# Side-chain changes at a nanobody interface with a NUDIX hydrolase

The surface covered by the nanobody on its target, a NUDIX hydrolase from Acetobacteraceae, combined hydrophobic strand residues, exposed loop backbone and charged helical segments. All structures and binding effects described here were computed, and none was measured.

Target sequence: MVNLDPPALPLVAALPYRLGRHGLEILLINSRATRGWSIPKGAPSDARHPHRTAEIEAFQQAGVRGAMSRKALGPYASAWRLPEGGEQSAEVEIFPLLVSNEAATWPEKPHCRRVWFPAQEAAGKVEEDALAQIIRDWLAERVDNGRGLTKQARGRGGSRHG

Starting nanobody sequence: EVQLVESGGGLVQAGGFLRLSCELRGSTFSSKGMAWFRQAPGKEREFVAGMLFNAHYAEFVKGRFTISRDNAKSTVYLQMSSLKPEDTAIYFCARAGGAGPEYSEEDIDYWGRGTQVTVSS

In silico complex, binder last:
Amino acid sequence: MVNLDPPALPLVAALPYRLGRHGLEILLINSRATRGWSIPKGAPSDARHPHRTAEIEAFQQAGVRGAMSRKALGPYASAWRLPEGGEQSAEVEIFPLLVSNEAATWPEKPHCRRVWFPAQEAAGKVEEDALAQIIRDWLAERVDNGRGLTKQARGRGGSRHG
Amino acid sequence: EVQLVESGGGLVQAGGFLRLSCELRGSTFSSKGMAWFRQAPGKEREFVAGMLFNAHYAEFVKGRFTISRDNAKSTVYLQMSSLKPEDTAIYFCARAGGAGPEYSEEDIDYWGRGTQVTVSS
Repeated sequence: MVNLDPPALPLVAALPYRLGRHGLEILLINSRATRGWSIPKGAPSDARHPHRTAEIEAFQQAGVRGAMSRKALGPYASAWRLPEGGEQSAEVEIFPLLVSNEAATWPEKPHCRRVWFPAQEAAGKVEEDALAQIIRDWLAERVDNGRGLTKQARGRGGSRHG
Repeated sequence: EVQLVESGGGLVQAGGFLRLSCELRGSTFSSKGMAWFRQAPGKEREFVAGMLFNAHYAEFVKGRFTISRDNAKSTVYLQMSSLKPEDTAIYFCARAGGAGPEYSEEDIDYWGRGTQVTVSS
């Protein structure tokens, strides 16, 4: 007997971030479709590498561009209700995007808000617990690795442990 | 600007065929679900079919319509066969706002202007 469970759909997302005056910040979006704070995401394309799709979605939904990581975070599991009933699951890969440009107008601006949050606060804002955990883990890894952005954001204090 | 441009509607006899097309301009096509809705005179707009990876159909379709998409042309299609007078309606193209196959009216961020389909006996 063959098990016919529906396969998870692949999705890709961008995690837009920057180094602000007071430390690392993450850009979240909010729309009717996201039903709360989330990150730009969409279905991958056969014509593009996944990180390129994530880059495109970041501009379409949030109007941001920058240096896109080729290394994914996650994946994490998500799900939707189907119009005929039942659920469709998805696996979401996340690509960090170091933002260098924010457009004043972008394709989905009429339906999609964008807001920068302090990075630790952003993890508490997102609707999905699994996404929140990926953000927290990513932030912890950056601090442990001693990356220049996190060191400079904390430089007056002088200690990564304190 | 994001636009949805429908075409292919018209008058057809019962039992006939039509192919509706809808081109998305001004935004990403391949990463979003696309759908067809319809509205008959005096009735509420109702879901007909939607597709991102897999096709989903309203129960009344009963295998008579096929949704498909061509990502290279940013176009979604509705192949309609075995048409009945009760299929007479304005057919709207729609793009879902989210990344999933969510096709309630509140999940739609862009609507086309609609194309009339009239099925005569």

Residues were numbered sequentially along each chain, without an antibody scheme. Of the binder's three recognition loops, CDR1 lay against target Lys41 to Ala43 and the helix bearing Glu57. CDR2 reached target Leu9, Ala43 and Glu84, while CDR3 spanned target Trp80, Arg35 and His111. Each mutant was made from the best design so far, the incumbent, and compared with it.

## T28L

Binder Thr28 in CDR1 rested against target Ile56 and made a backbone hydrogen bond to Gln60. Leucine was predicted to strengthen binding and was carried forward. It kept the contact with target Ile56 but lost the hydrogen bond, suggesting that a larger nonpolar side chain suited this hydrophobic neighbor well enough to compensate.

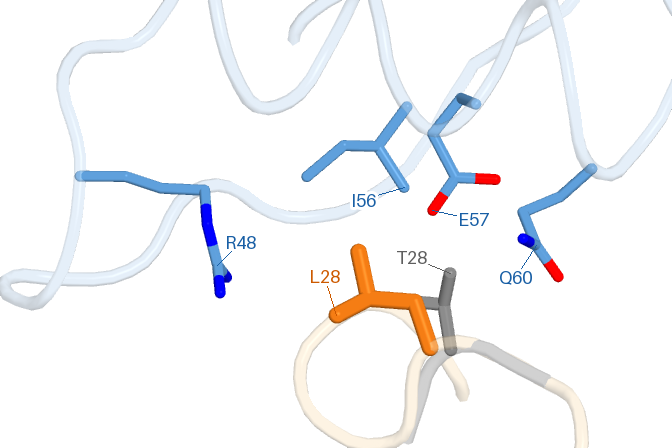
T28L, with the old side chain in gray, the new one in orange, and target Arg48, Ile56, Glu57 and Gln60 in blue. These views use one predicted model apiece and draw its polar contacts as dashes; only those that persist from model to model count as bonds in the text.

## S27E, S30D and S31A

In CDR1, binder Ser27 hydrogen-bonded to target Gln60, and binder Ser30 grazed the surface. Binder Ser31 lay against target Gly42 and Ala43, hydrogen-bonding to the Ala43 backbone and to Glu57. The calculation strongly disfavored this mutant, which was set aside. No reliable pose emerged. The missing hydroxyl or the added negative charge could have been responsible.

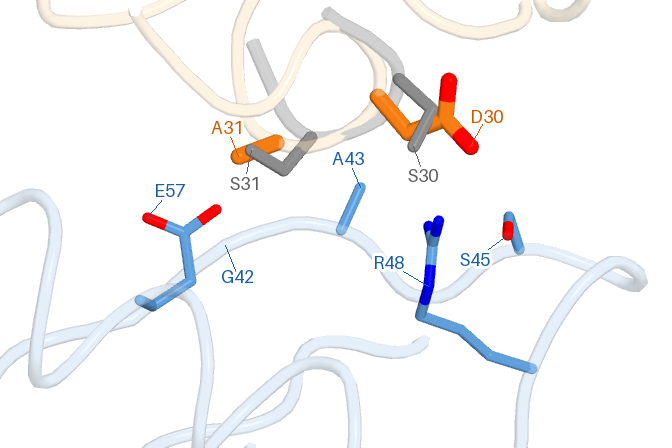
S31A and S30D, laid onto the earlier design's pose, with target Gly42, Ala43, Arg48 and Glu57.

## E105D

Binder Glu105 in CDR3 had no persistent target contact. Shortening it to aspartate left predicted binding essentially unchanged, and the incumbent stood. A backbone hydrogen bond to target Arg32 appeared without evident benefit.

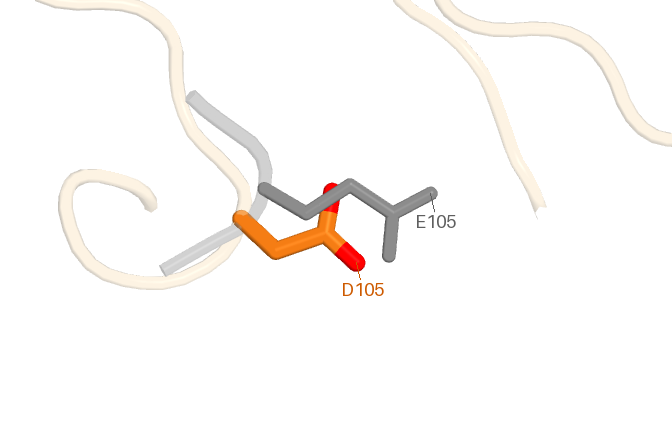
E105D, with no target residue close enough to be drawn.

## L28M, K32L and Y103A

Binder Leu28 touched target Ile56, binder Lys32 in CDR1 formed a salt bridge with target Glu57, and binder Tyr103 in CDR3 lacked a steady partner. The mutant came out far behind in the prediction and was dropped. It could not be placed reliably on the target. Loss of the salt bridge was a plausible cause, although the changes were not separated.

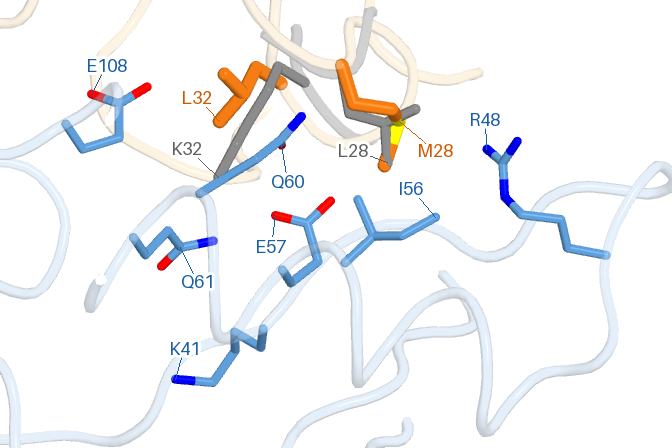
L28M and K32L near target Lys41, Ile56 and Glu57.

## N54R

Binder Asn54 in CDR2 only brushed target Gln88. Arginine was predicted to weaken binding and was not retained. Its contact was equally marginal, leaving the result unexplained.

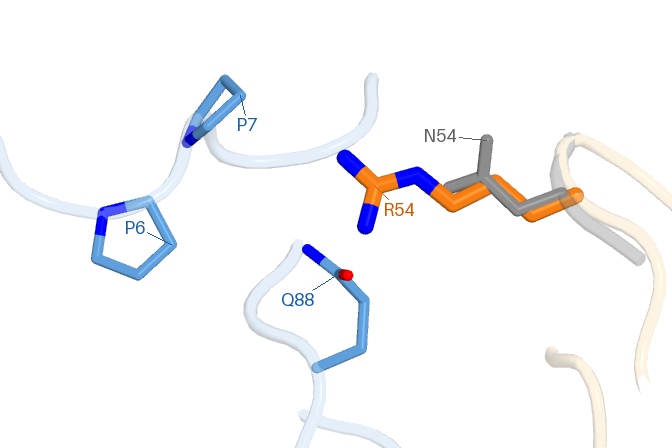
N54R with target Pro6, Pro7 and Gln88.

## K32H

Here binder Lys32, the salt-bridge partner of target Glu57, was changed alone. Histidine was predicted to diminish binding sharply, so lysine stayed. The mutant had no dependable pose. Being shorter and mostly uncharged, histidine probably could not replace the ion pair, a limitation shared by the earlier leucine.

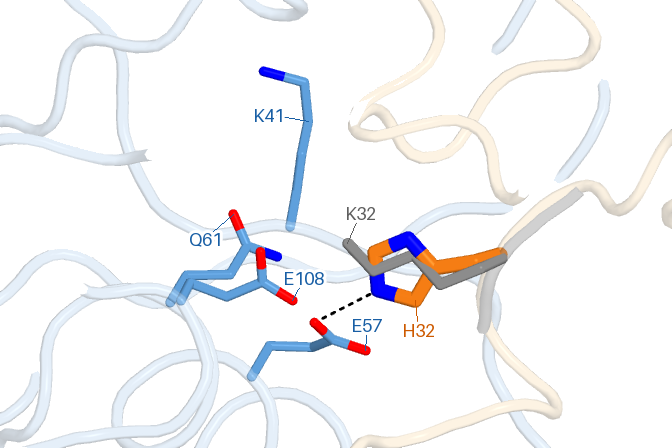
K32H with target Lys41, Glu57, Gln61 and Glu108.

## S31N

Binder Ser31 sat against target Gly42 and Ala43 while hydrogen-bonding to Glu57. Asparagine was heavily disfavored by the calculation and was discarded. Its binding arrangement was uncertain. Polarity alone apparently did not suffice, perhaps because a site so close to the target backbone had little room for an amide.

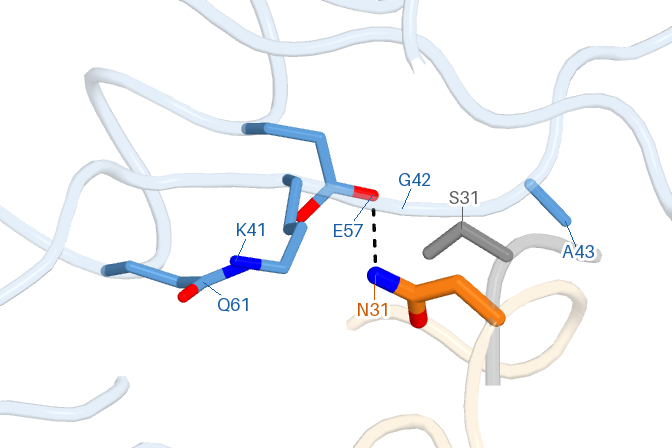
S31N beside target Gly42, Ala43 and Glu57.

## P101F, S104L and D109Y

In CDR3, binder Pro101 contacted target Trp80, Leu82 and Gln88, whereas binder Ser104 had no stable contact. Binder Asp109 touched target His111, made a backbone hydrogen bond to it, and lay near the like-charged target Glu108. Together, the changes were predicted to boost binding, and all three entered the incumbent.

Binder Phe101 met target Leu9, Leu11, Trp80 and Gln88, and binder Leu104 reached target Pro83. Binder Tyr109 stayed against target His111 without the hydrogen bond. Elsewhere, binder Leu28 and Ser30 engaged target Arg48, while binder Arg95 lost its salt bridge to target Glu108. Fuller hydrophobic burial and relief of charge repulsion were likely contributors, but no single change could be credited.

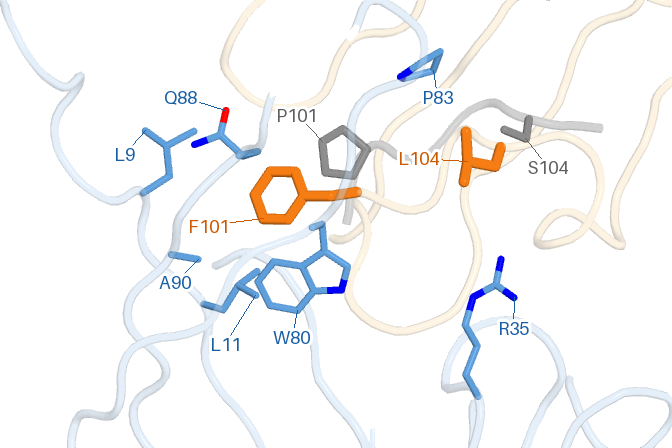
P101F and S104L with target Leu9, Leu11, Trp80 and Pro83.

## L52Y

Binder Leu52 in CDR2 leaned on target Ala43. With tyrosine there, the mutant came out far behind in the prediction, and leucine was kept. Tyrosine preserved that contact and added a hydrogen bond to the backbone of target Pro44. However, binder Ser27 and Lys32 lost hydrogen bonds, and binder Phe53 left target Ala43, suggesting that the bulkier ring disturbed the surrounding fit.

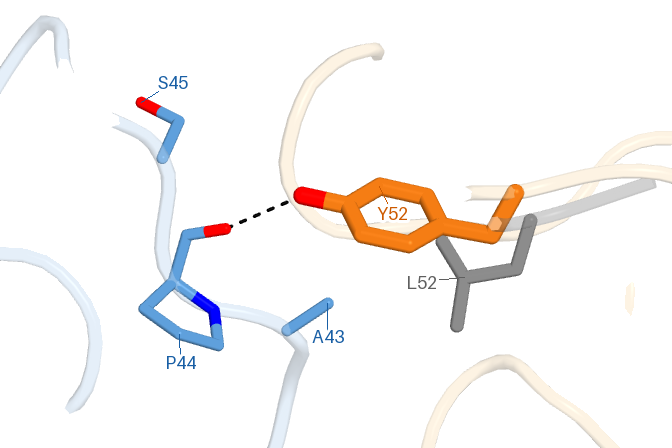
L52Y beside target Ala43, Pro44 and Ser45.

## I108D

Binder Ile108 in CDR3 made only glancing contact with target Arg32. Aspartate was predicted to weaken binding greatly and was rejected. It nevertheless contacted target Arg32 and Ala33 and formed a salt bridge with Arg35, and further salt bridges appeared elsewhere. The cost of desolvating a carboxylate, together with lost contacts at target Lys41, Gln60 and Trp80, may have outweighed these additions.

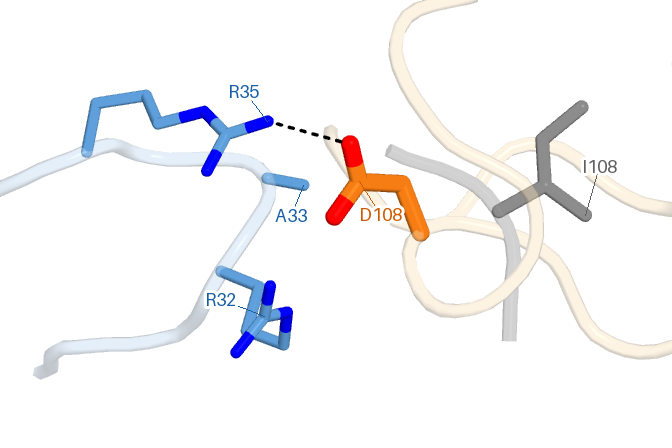
I108D with target Arg32, Ala33 and Arg35.

## G26Y

Binder Gly26 in CDR1 scarcely reached target Gln60 and Pro107. Tyrosine came out about level in the prediction and was not adopted. It merely skimmed target Gln60, apparently finding little surface to bury.

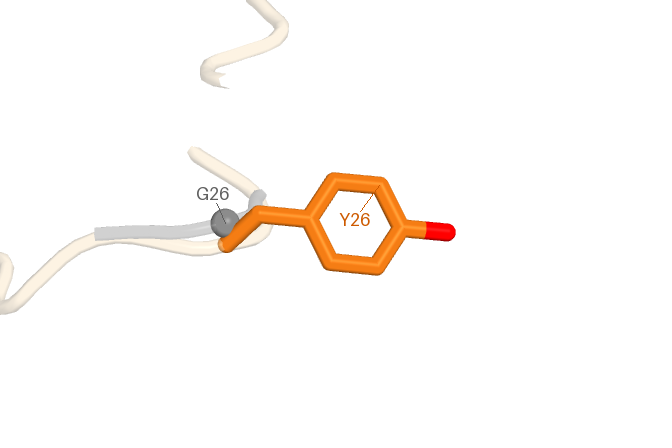
G26Y, with no target residue near enough to appear.

## G26R

The same binder glycine, on the fringe of target Gln60 and Pro107, was changed to arginine. The calculation favored this mutant, which became the incumbent. Direct contacts remained marginal and did not explain the gain. Binder Arg95 regained target Glu108, binder Ser31 again nestled against target Ala43, and binder Ser27 lost its bond to target Gln60. Since tyrosine had made no difference, an indirect effect of positive charge was possible.

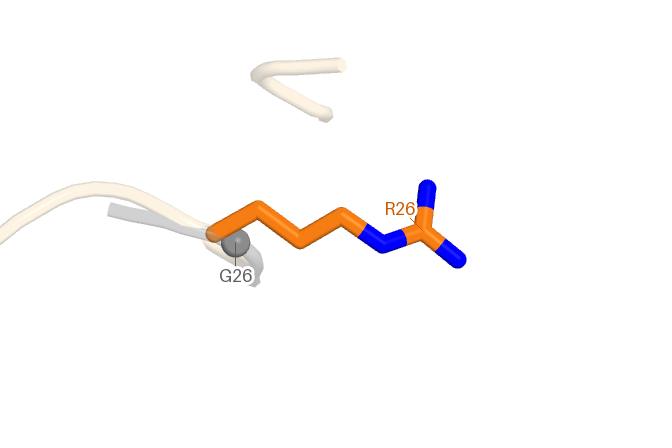
G26R, with no target residue within drawing distance.

## D107W

Binder Asp107 in CDR3 touched target Ala33 and formed a salt bridge with Arg35. Tryptophan was predicted to diminish binding, so aspartate remained. The ring spread over target Arg32, Ala33 and Arg35, but the salt bridge disappeared, as did one from binder Glu106 to the same arginine. Added packing seemingly could not replace charge pairing.

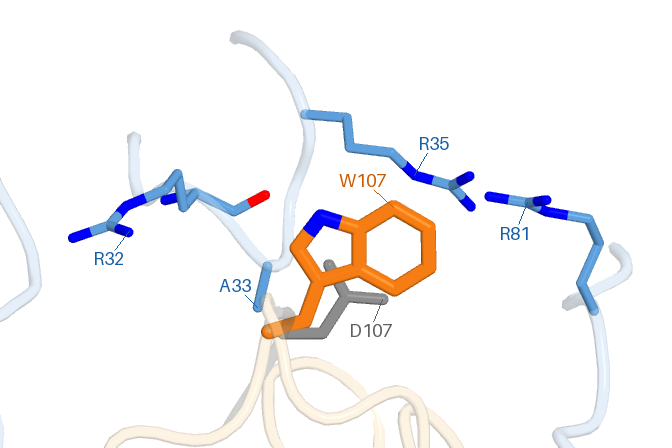
D107W with target Arg32, Ala33, Arg35 and Arg81.

## L104V, I108E and Y109V

Binder Leu104 lay on target Arg81 and Pro83, and binder Ile108 made a backbone hydrogen bond to target Arg32. Binder Tyr109 covered target Ser31, Arg32, Ala33 and His111. This combination was strongly disfavored by the calculation and went no further. Neither valine held a steady contact, and the glutamate only grazed target Ala33. The valines were probably too short, although an acid at binder position 108 had already been disfavored alone.

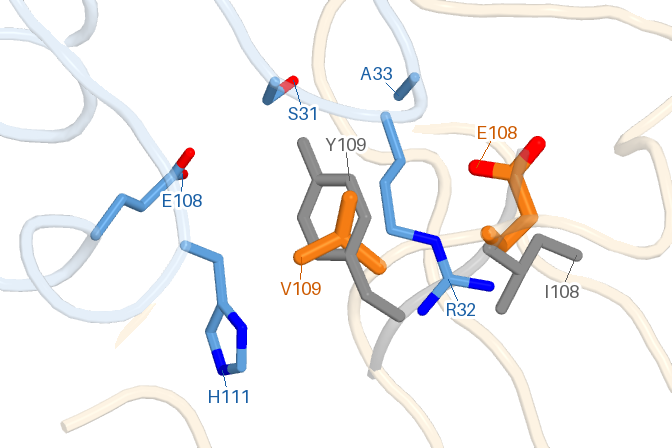
Y109V and I108E near target Ser31, Arg32, Ala33 and His111.

## L28D, K32D and A99R

Binder Leu28 contacted target Arg48 and Ile56, and binder Lys32 bonded to target Glu57 and the Lys41 backbone. Binder Ala99 in CDR3 touched target Lys41 and Trp80. The changes were predicted to weaken binding severely, and the incumbent stood. Neither aspartate held the target, and binder Ser30 and Ser31 lost contacts. Binder Arg99 took over the salt bridge with target Glu57 and touched Gln60 and Gln61, but apparently could not offset the loosening of CDR1.

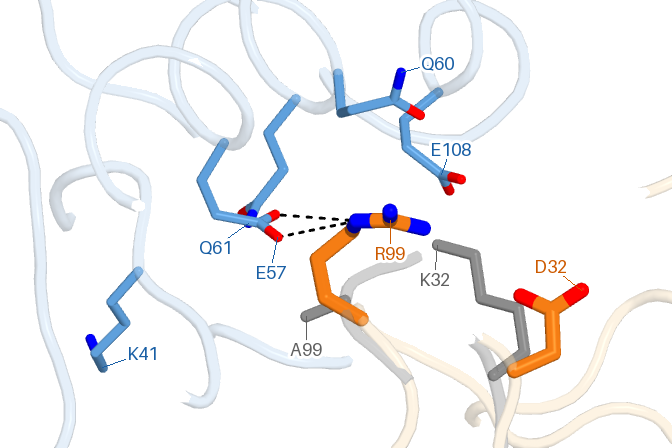
A99R and K32D, with the old binder laid onto the new pose, near target Lys41, Glu57, Gln60 and Gln61.

## What the predictions favored

The best design carried G26R, T28L, P101F, S104L and D109Y. It came out far ahead of the starting nanobody in the prediction, with a confidently modelled interface.

Final nanobody sequence: EVQLVESGGGLVQAGGFLRLSCELRRSLFSSKGMAWFRQAPGKEREFVAGMLFNAHYAEFVKGRFTISRDNAKSTVYLQMSSLKPEDTAIYFCARAGGAGFEYLEEDIYYWGRGTQVTVSS

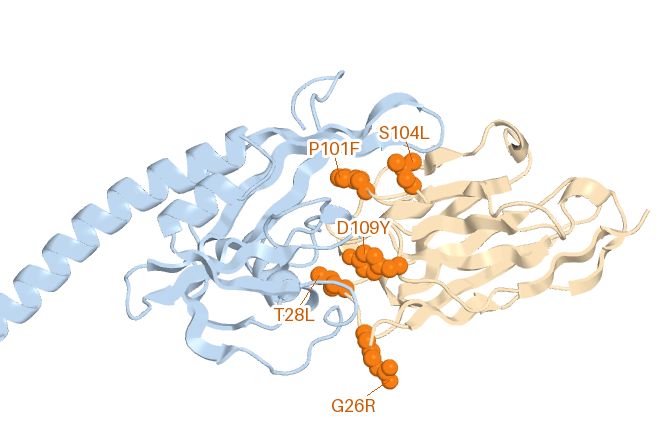
The final complex, with the target in pale blue, the binder in pale orange and side chains differing from the start as orange spheres.

The predictions favored a precise polar core in CDR1, with a small hydroxyl side chain at binder position 31 and lysine at 32 engaging target Glu57 and the nearby loop backbone. Beside this core, they preferred binder Leu28 against target Ile56 and, for less clear reasons, binder Arg26.

In CDR3, they favored large hydrophobic or aromatic residues as a set: binder Phe101 on target Leu9, Leu11 and Trp80, binder Leu104 on target Pro83, and binder Tyr109 on target His111. They also favored keeping an acid at binder position 107, opposite target Arg35.

The calculations argued against replacing binder Ser31 or Lys32, and against tyrosine at binder position 52, arginine at 54 or an acid at 108. A new hydrogen bond or salt bridge was no guarantee of stronger predicted binding, especially when established contacts were lost with it.